The target was a peptidase M41 domain-containing protein from Planctomycetota, and the sequence used may represent just one of its domains. The binder, a 68-residue minibinder, lay against a site formed by several helices and their adjoining loops. All structures and changes in binding described here were predicted by a computational model, and none was observed experimentally.

Target sequence: MTDPQSESSPINDGDPPSETEGTESIAHRNELISTAHHEAGHAVMAVSLGRTIHKVSIAPGKPQFGAARLGHCEIKKGGSKGSHDRLEDDVLILLAGMVAEAQLTGRYCQRGAARDLKDVANLLCTRAASPRQHETLQRRMLSKTEHILSDAAHVEAIKTIANELLTKTTISGRLVRHHFQQAQQRKR

Starting binder sequence: MEEIKISKKEFEELRKLAKKAGFRIFENALGGISFNPETGILRFNPDNMDKESFEEMKKYVLEILKKK

Here is the predicted structure of the unmutated complex.
């Protein structure tokens, strides 16, 4: 008789699969955090531009976030001190998602922003006389979005709203406005 | 190396070079590599980032600053 301990003794299965699964869990969580920042970016830009947001969500599917649903969201007229350039504002809101995500990760994820970028290109196409001018407009709008979102109060609001989304999955536009207003007041 | 003090001029050049290399260094951002223009501090925060990507960006930034 041998030491036929070929029984299912814990030979080699215990470790490698666990580490692999742990790594995949971390990557999934980081993707969720990036998505929450993406959606928070849309929300903060929209509120800062005076838009009314019904809700923001990171639930699976397509959270056609407030930015993508601006056409159906009620926008208060009378908040008209600034520019009335609705197209520019829509572009800023659309770009804000990927900018907020990049503030977290350091890189733009074009795949995660593919729909937003397509909408931006379509909107800006109506104001460009050539492909070169179209590309220039896209770069200028991205730079403007980056500048607006570099304000410390905006960065704080994005973080707070992203954390709320990670906790609650879906939050109301009223909660978004509350956090934005609080960040503005704390910013001195 | 969690924080490094740099000048505004150094930051502007760093931002430009990073952009050409495919990543962004933002002002006041909470993650990644960010610059606080009021304090002059460049901060390295790996939280919520892919570790390999963060180390690649950090190495690139430090090499640029070292040559200057």
């Amino acid at each position: 008789m041998t030491d036929p301990q070929s029984e299912s003794s814990p030979i080699n299965d215990g470790d490698p699969p666990s580490e692999t699964e742990g790594t995949e869990s971390i990557a999934h969580r980081n993707e969720l955090i990036s998505t929450a920042h993406h959606e928070a970016g849309h929300a903060v830009m929209a509120v800062s531009l005076g838009r009314t947001i019904h809700k923001v969500s990171i639930a699976p599917g397509k959270p056609q976030f407030g930015a993508a649903r601006l056409g159906h969201c009620e926008i208060k007229k009378g908040g008209s001190k600034g520019s009335h350039d609705r197209l520019e504002d829509d572009v800023l809101i659309l770009l804000a998602g990927m900018v907020a995500e990049a503030q977290l990760t350091g890189r733009y994820c074009q795949r995660g922003a593919a729909r937003d970028l397509k909408d931006v290109a379509n909107l800006l196409c109506t104001r460009a006389a050539s492909p070169r001018q179209h590309e220039t407009l896209q770069r200028r709008m991205l730079s403007k979005t980056e500048h607006i979102l570099s304000d410390a109060a905006h960065v704080e609001a994005i973080k707070t709203i992203a954390n709320e989304l990670l906790t609650k999955t879906t939050i109301s536009g009223r909660l978004v406005r509350h956090h934005f207003q609080q960040a503005q007041q704390r910013k001195r | 190396m969690e924080e490094i003090k740099i000048s505004k001029k150094e930051f502007e050049e760093l931002r430009k070079l990073a952009k050409k290399a495919g990543f962004r260094i933002f002002e006041n951002a909470l993650g990644g590599i960010s610059f606080n223009p009021e304090t002059g501090i460049l901060r390295f925060n790996p939280d919520n980032m892919d570790k390999e990507s963060f180390e690649e960006m950090k190495k690139y930034v430090l090499e640029i600053l070292k040559k200057k």

Each variant was made from the working design, the best at that point, and compared with it.

## Variant 1: M49->F

Binder loop residue M49 rested against target T105. With phenylalanine there, the model found the design far less likely to bind and could not place it reliably. A rigid ring may not fit where the flexible methionine did.

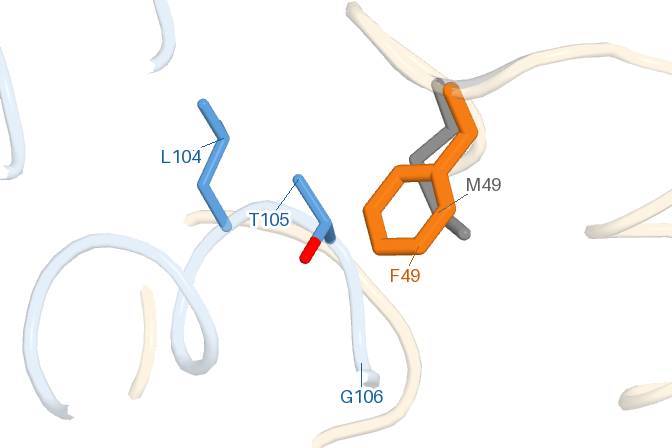
M49->F overlaid on the earlier pose near target L104, T105 and G106, with the old side chain gray, the new one orange and target residues blue. Dashes in these pictures mark polar contacts in a single prediction; the text goes by what most predictions agree on, which may be fewer bonds.

## Variant 2: F23->L

F23, in a binder loop, lay against target R107. Leucine made binding much less likely by the model, and no dependable pose emerged. An aromatic face may suit the flat, charged end of arginine better than a branched aliphatic group does.

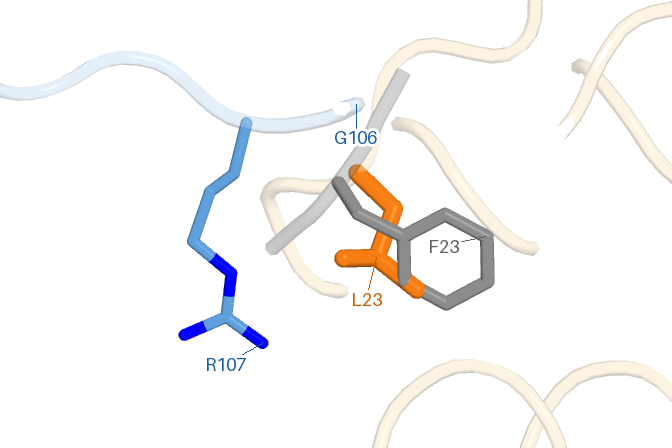
F23->L beside target G106 and R107.

## Variant 3: F26->Y

The ring of binder loop residue F26 sat against target A102, Q103 and E146. The tyrosine variant was predicted to be far less likely to bind, and its position on the target was uncertain. This spot may be closely matched to phenylalanine, leaving no room or polar partner for an added hydroxyl.

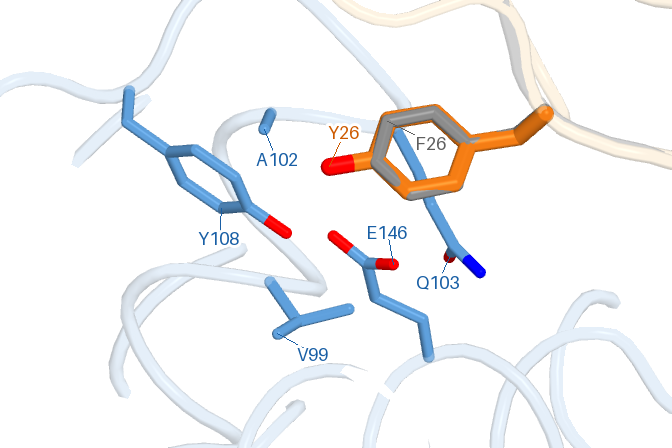
F26->Y overlaid on the earlier pose, with target V99, A102, Q103, Y108 and E146.

## Variant 4: N48->Y

Binder loop residue N48 touched target I33 and L104. Tyrosine left the design more likely to bind, by the model, and this variant became the working design. Y48 kept the same partners, while binder L30 moved from target V155 to L104. An aromatic ring probably covered the two hydrophobic side chains better than a small polar amide had.

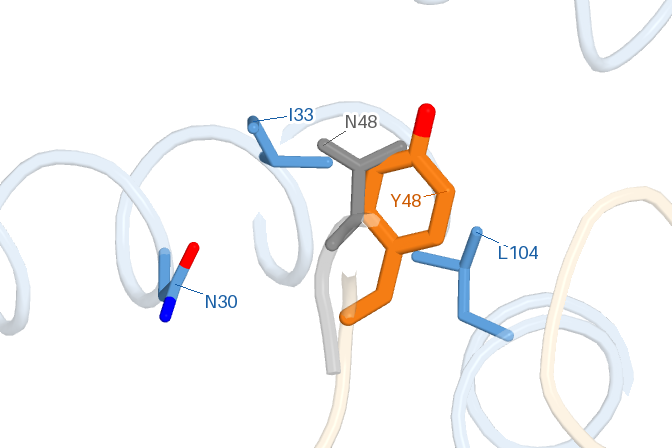
N48->Y with target N30, I33 and L104.

## Variant 5: F23->L

This mutation was repeated in the design carrying Y48, where binder F23 only grazed target G106 and R107. The model rated the variant less likely to bind, though the drop was smaller than before. L23 lay against R107, and binder E56 lost its salt bridge to that arginine. The ring may have helped to position R107 or to shape the binder's own loop.

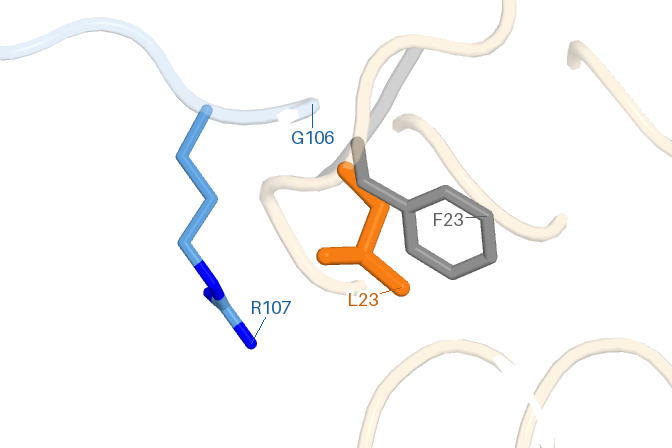
F23->L next to target G106 and R107.

## Variant 6: L30->E

Binder loop residue L30 made hydrophobic contact with target L104. Glutamate made the design less likely to bind in the prediction. E30 instead lay against target K159 and formed a salt bridge with it, which apparently did not compensate for leaving L104 less covered.

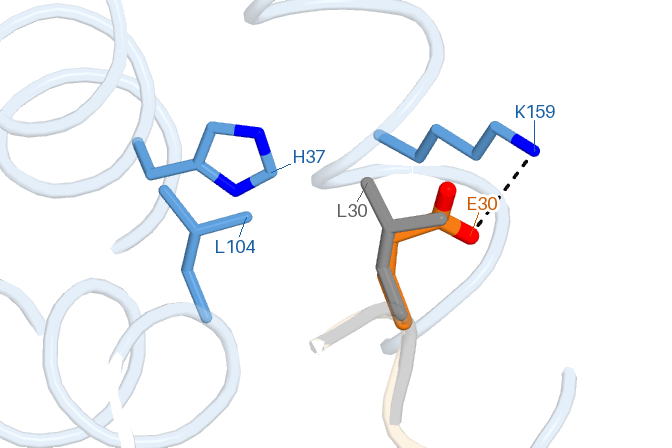
L30->E with target H37, L104 and K159.

## Variant 7: F26->I

Binder F26, still against target A102, Q103 and E146, was replaced by isoleucine. By the model, binding became far less likely, with no trustworthy placement. Together with the tyrosine result, this suggested that the position needed phenylalanine's particular shape, and that neither hydrophobicity nor aromaticity alone sufficed.

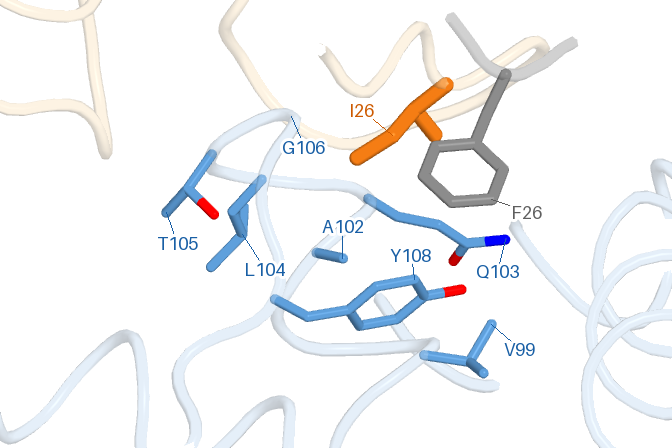
F26->I overlaid on the earlier pose, with target V99, A102, Q103, L104, T105, G106 and Y108.

## Variant 8: N28->L

N28, in a binder loop, contacted target A152. The leucine variant was much less likely to bind, according to the model, which did not settle on a pose. In the starting design, N28 had also hydrogen-bonded to the backbone of target S150, an interaction that a leucine side chain cannot make.

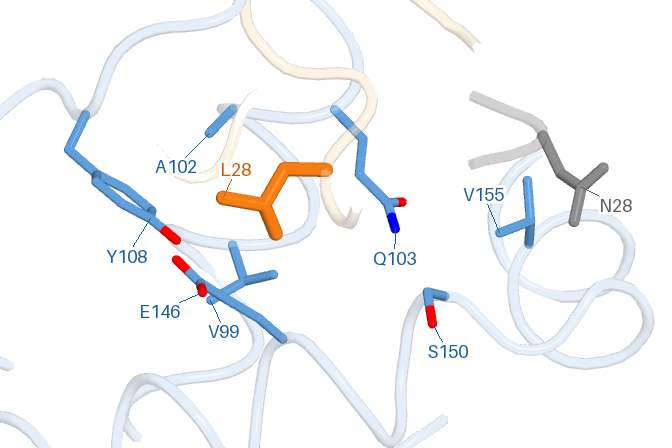
N28->L overlaid on the earlier pose, with target V99, A102, Q103, Y108, E146, S150 and V155.

## Variant 9: E56->D

E56, in the binder's second helix, formed a salt bridge with target R107. Shortening it to aspartate made the design more likely to bind, by the model, and the mutation joined Y48 in the working design. D56 had no persistent contact with the target, so the contacts did not explain the gain.

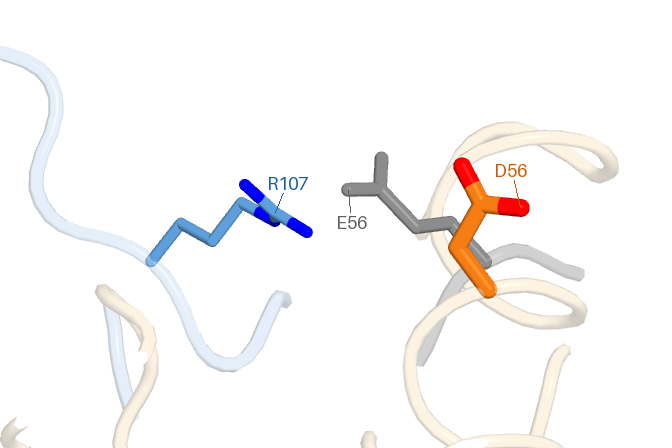
E56->D near target R107.

## Variant 10: E27->Q

Binder loop residue E27 only brushed target S150 and V155. With glutamine, the model judged binding far less likely. Q27 made the same faint contacts, leaving the drop unexplained, although the negative charge may have mattered within the binder.

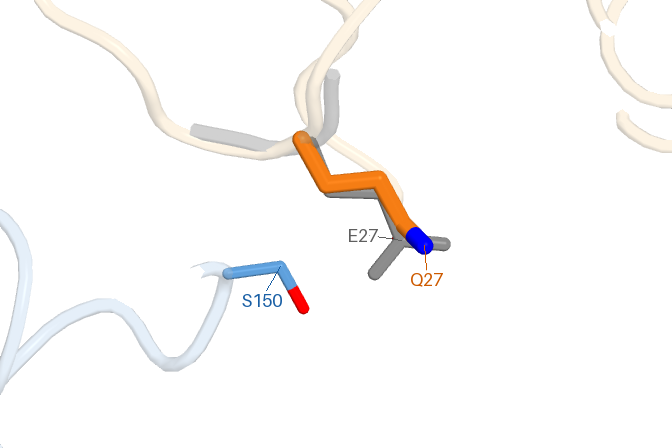
E27->Q near target S150.

## Variant 11: E27->P

The same lightly touching binder glutamate was changed to proline. This variant was predicted to be much less likely to bind. P27 lay against target S150, and the loop rearranged: binder L30 left target L104 for V155 and gained a backbone hydrogen bond with Q103, while binder G32 lost its backbone bond to L104. Proline's rigidity may have distorted the loop, though the loss of charge, shared with glutamine, could also have contributed.

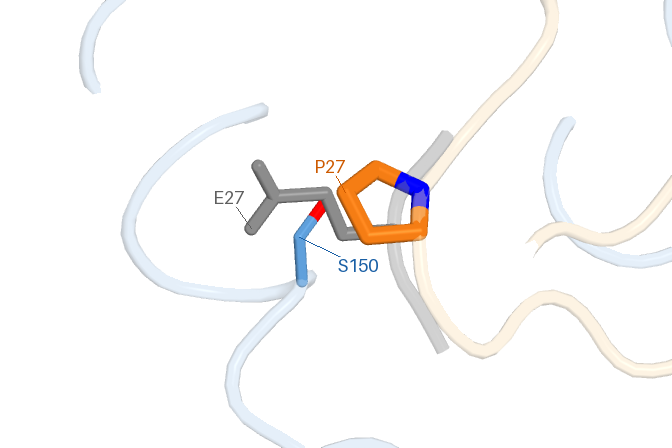
E27->P beside target S150.

## Variant 12: R24->E

Binder loop residue R24 formed a salt bridge with target E146, lay against Y108 and shared a backbone hydrogen bond with G106. Reversing its charge left the design far less likely to bind by the model, with no reliable pose. Glutamate would be expected to repel E146 and cover less of the tyrosine ring.

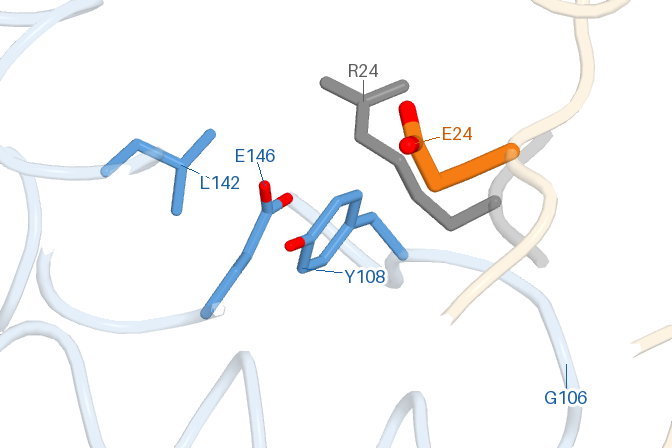
R24->E with target G106, Y108, L142 and E146.

## Variant 13: S53->D

S53, in the binder's second helix, made only glancing contact with target R107. The model found the aspartate variant more likely to bind, and it became the working design. D53 lay against R107 and formed a salt bridge with it, and binder M57 gained contact with the same arginine. The carboxylate probably held R107 where the neighboring binder side chains could enclose it.

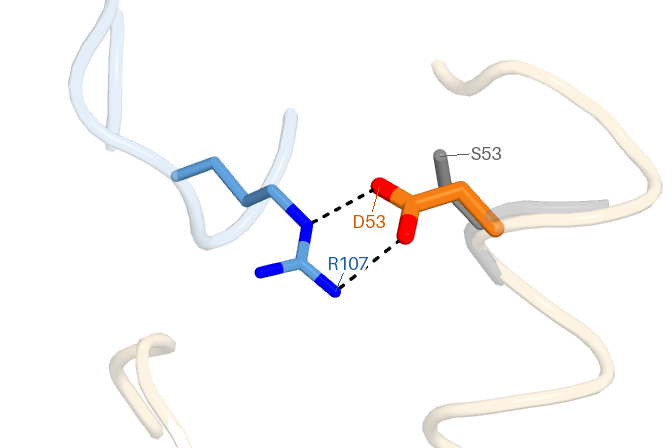
S53->D beside target R107.

## Variant 14: D53->E

Binder D53, paired with target R107, was lengthened to glutamate. Binding became far less likely, by the model. E53 kept both the contact and the salt bridge, but binder M57 lost touch with R107. The longer side chain may have held the arginine in a less favorable position, suggesting that reach mattered as well as charge.

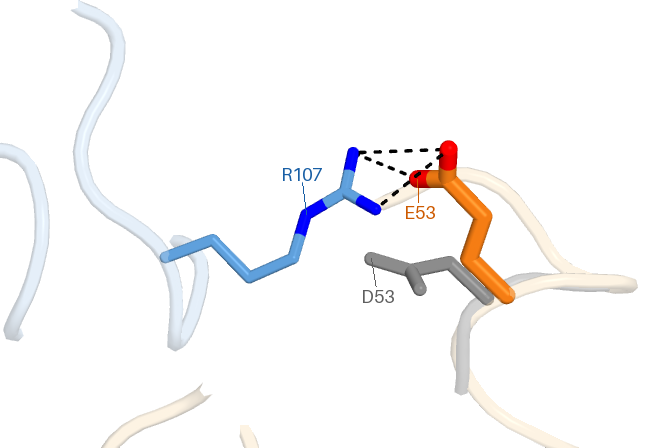
D53->E beside target R107.

## Variant 15: N28->D

In the working design, binder N28 touched target A152 and hydrogen-bonded to the backbone of S150. The aspartate variant was predicted to be much less likely to bind and could not be positioned with certainty. Like leucine, aspartate lacks a side-chain hydrogen-bond donor, which could account for both results. Its charge may also have been unfavorable near target D151.

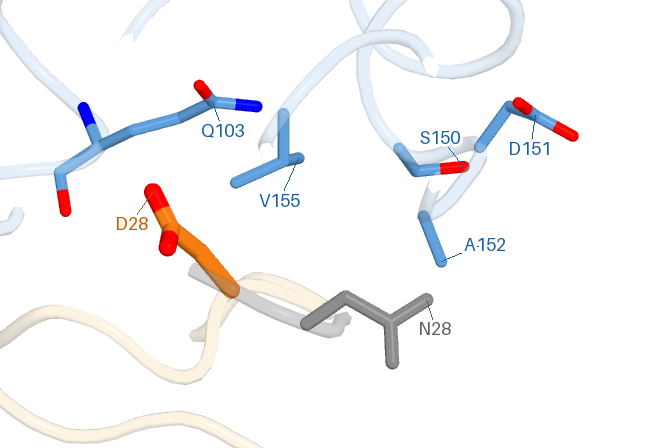
N28->D overlaid on the earlier pose, with target Q103, S150, D151, A152 and V155.

## Variant 16: G31->F

Binder loop residue G31 shared a backbone hydrogen bond with target Q103. By the model, phenylalanine made the design far less likely to bind. F31 lay against target L104, but the Q103 bond disappeared, binder G32 lost its backbone bond to L104, and binder L30 shifted from L104 to V155. Glycine's small size and flexibility probably allowed the two backbones to meet closely.

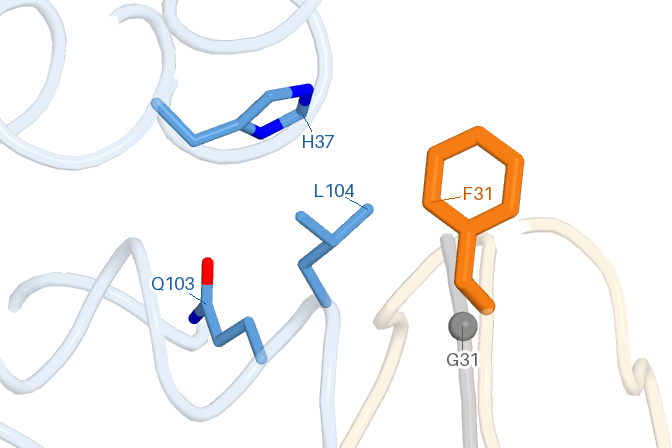
G31->F with target H37, Q103 and L104.

## Final design

The best design overall was variant 13, carrying N48->Y/S53->D/E56->D. The model found it far more likely to bind than the starting design and placed its interface with confidence.

Final binder sequence: MEEIKISKKEFEELRKLAKKAGFRIFENALGGISFNPETGILRFNPDYMDKEDFEDMKKYVLEILKKK

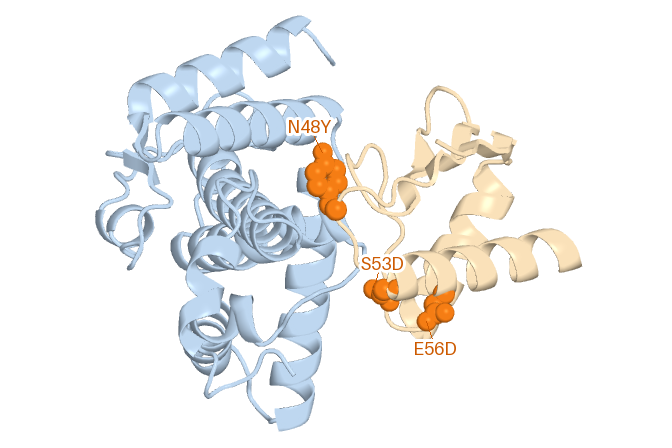
The final complex, with the target pale blue, the binder pale orange and side chains that differ from the start shown as orange spheres.

## What the target wanted

The predictions favored a binder that followed the target's backbone from Q103 to R107, with hydrogen bonds from binder G22, R24, G31 and G32. Around these bonds, they favored phenylalanine at binder position 26 against target A102, Q103 and E146, and arginine at 24 to pair with E146 and cover Y108. Asparagine at binder position 28 suited the backbone of target S150.

Nonpolar surface was preferred over target I33 and L104, supplied by binder Y48 and L30, with flexible M49 beside target T105. Target R107 was best served by a short acidic side chain at binder position 53, flanked by F23 and M57. Aspartate at binder position 56 and glutamate at 27 were also preferred, for reasons the contacts did not establish.

The predictions disfavored bulk at binder position 31, proline or glutamine at 27, a rigid ring at 49, leucine at 23, charge reversal at 24, and even close analogues at 26, 28 and 53. A salt bridge alone was a poor guide: it accompanied a predicted gain when the surrounding packing improved, and predicted losses when that packing was given up.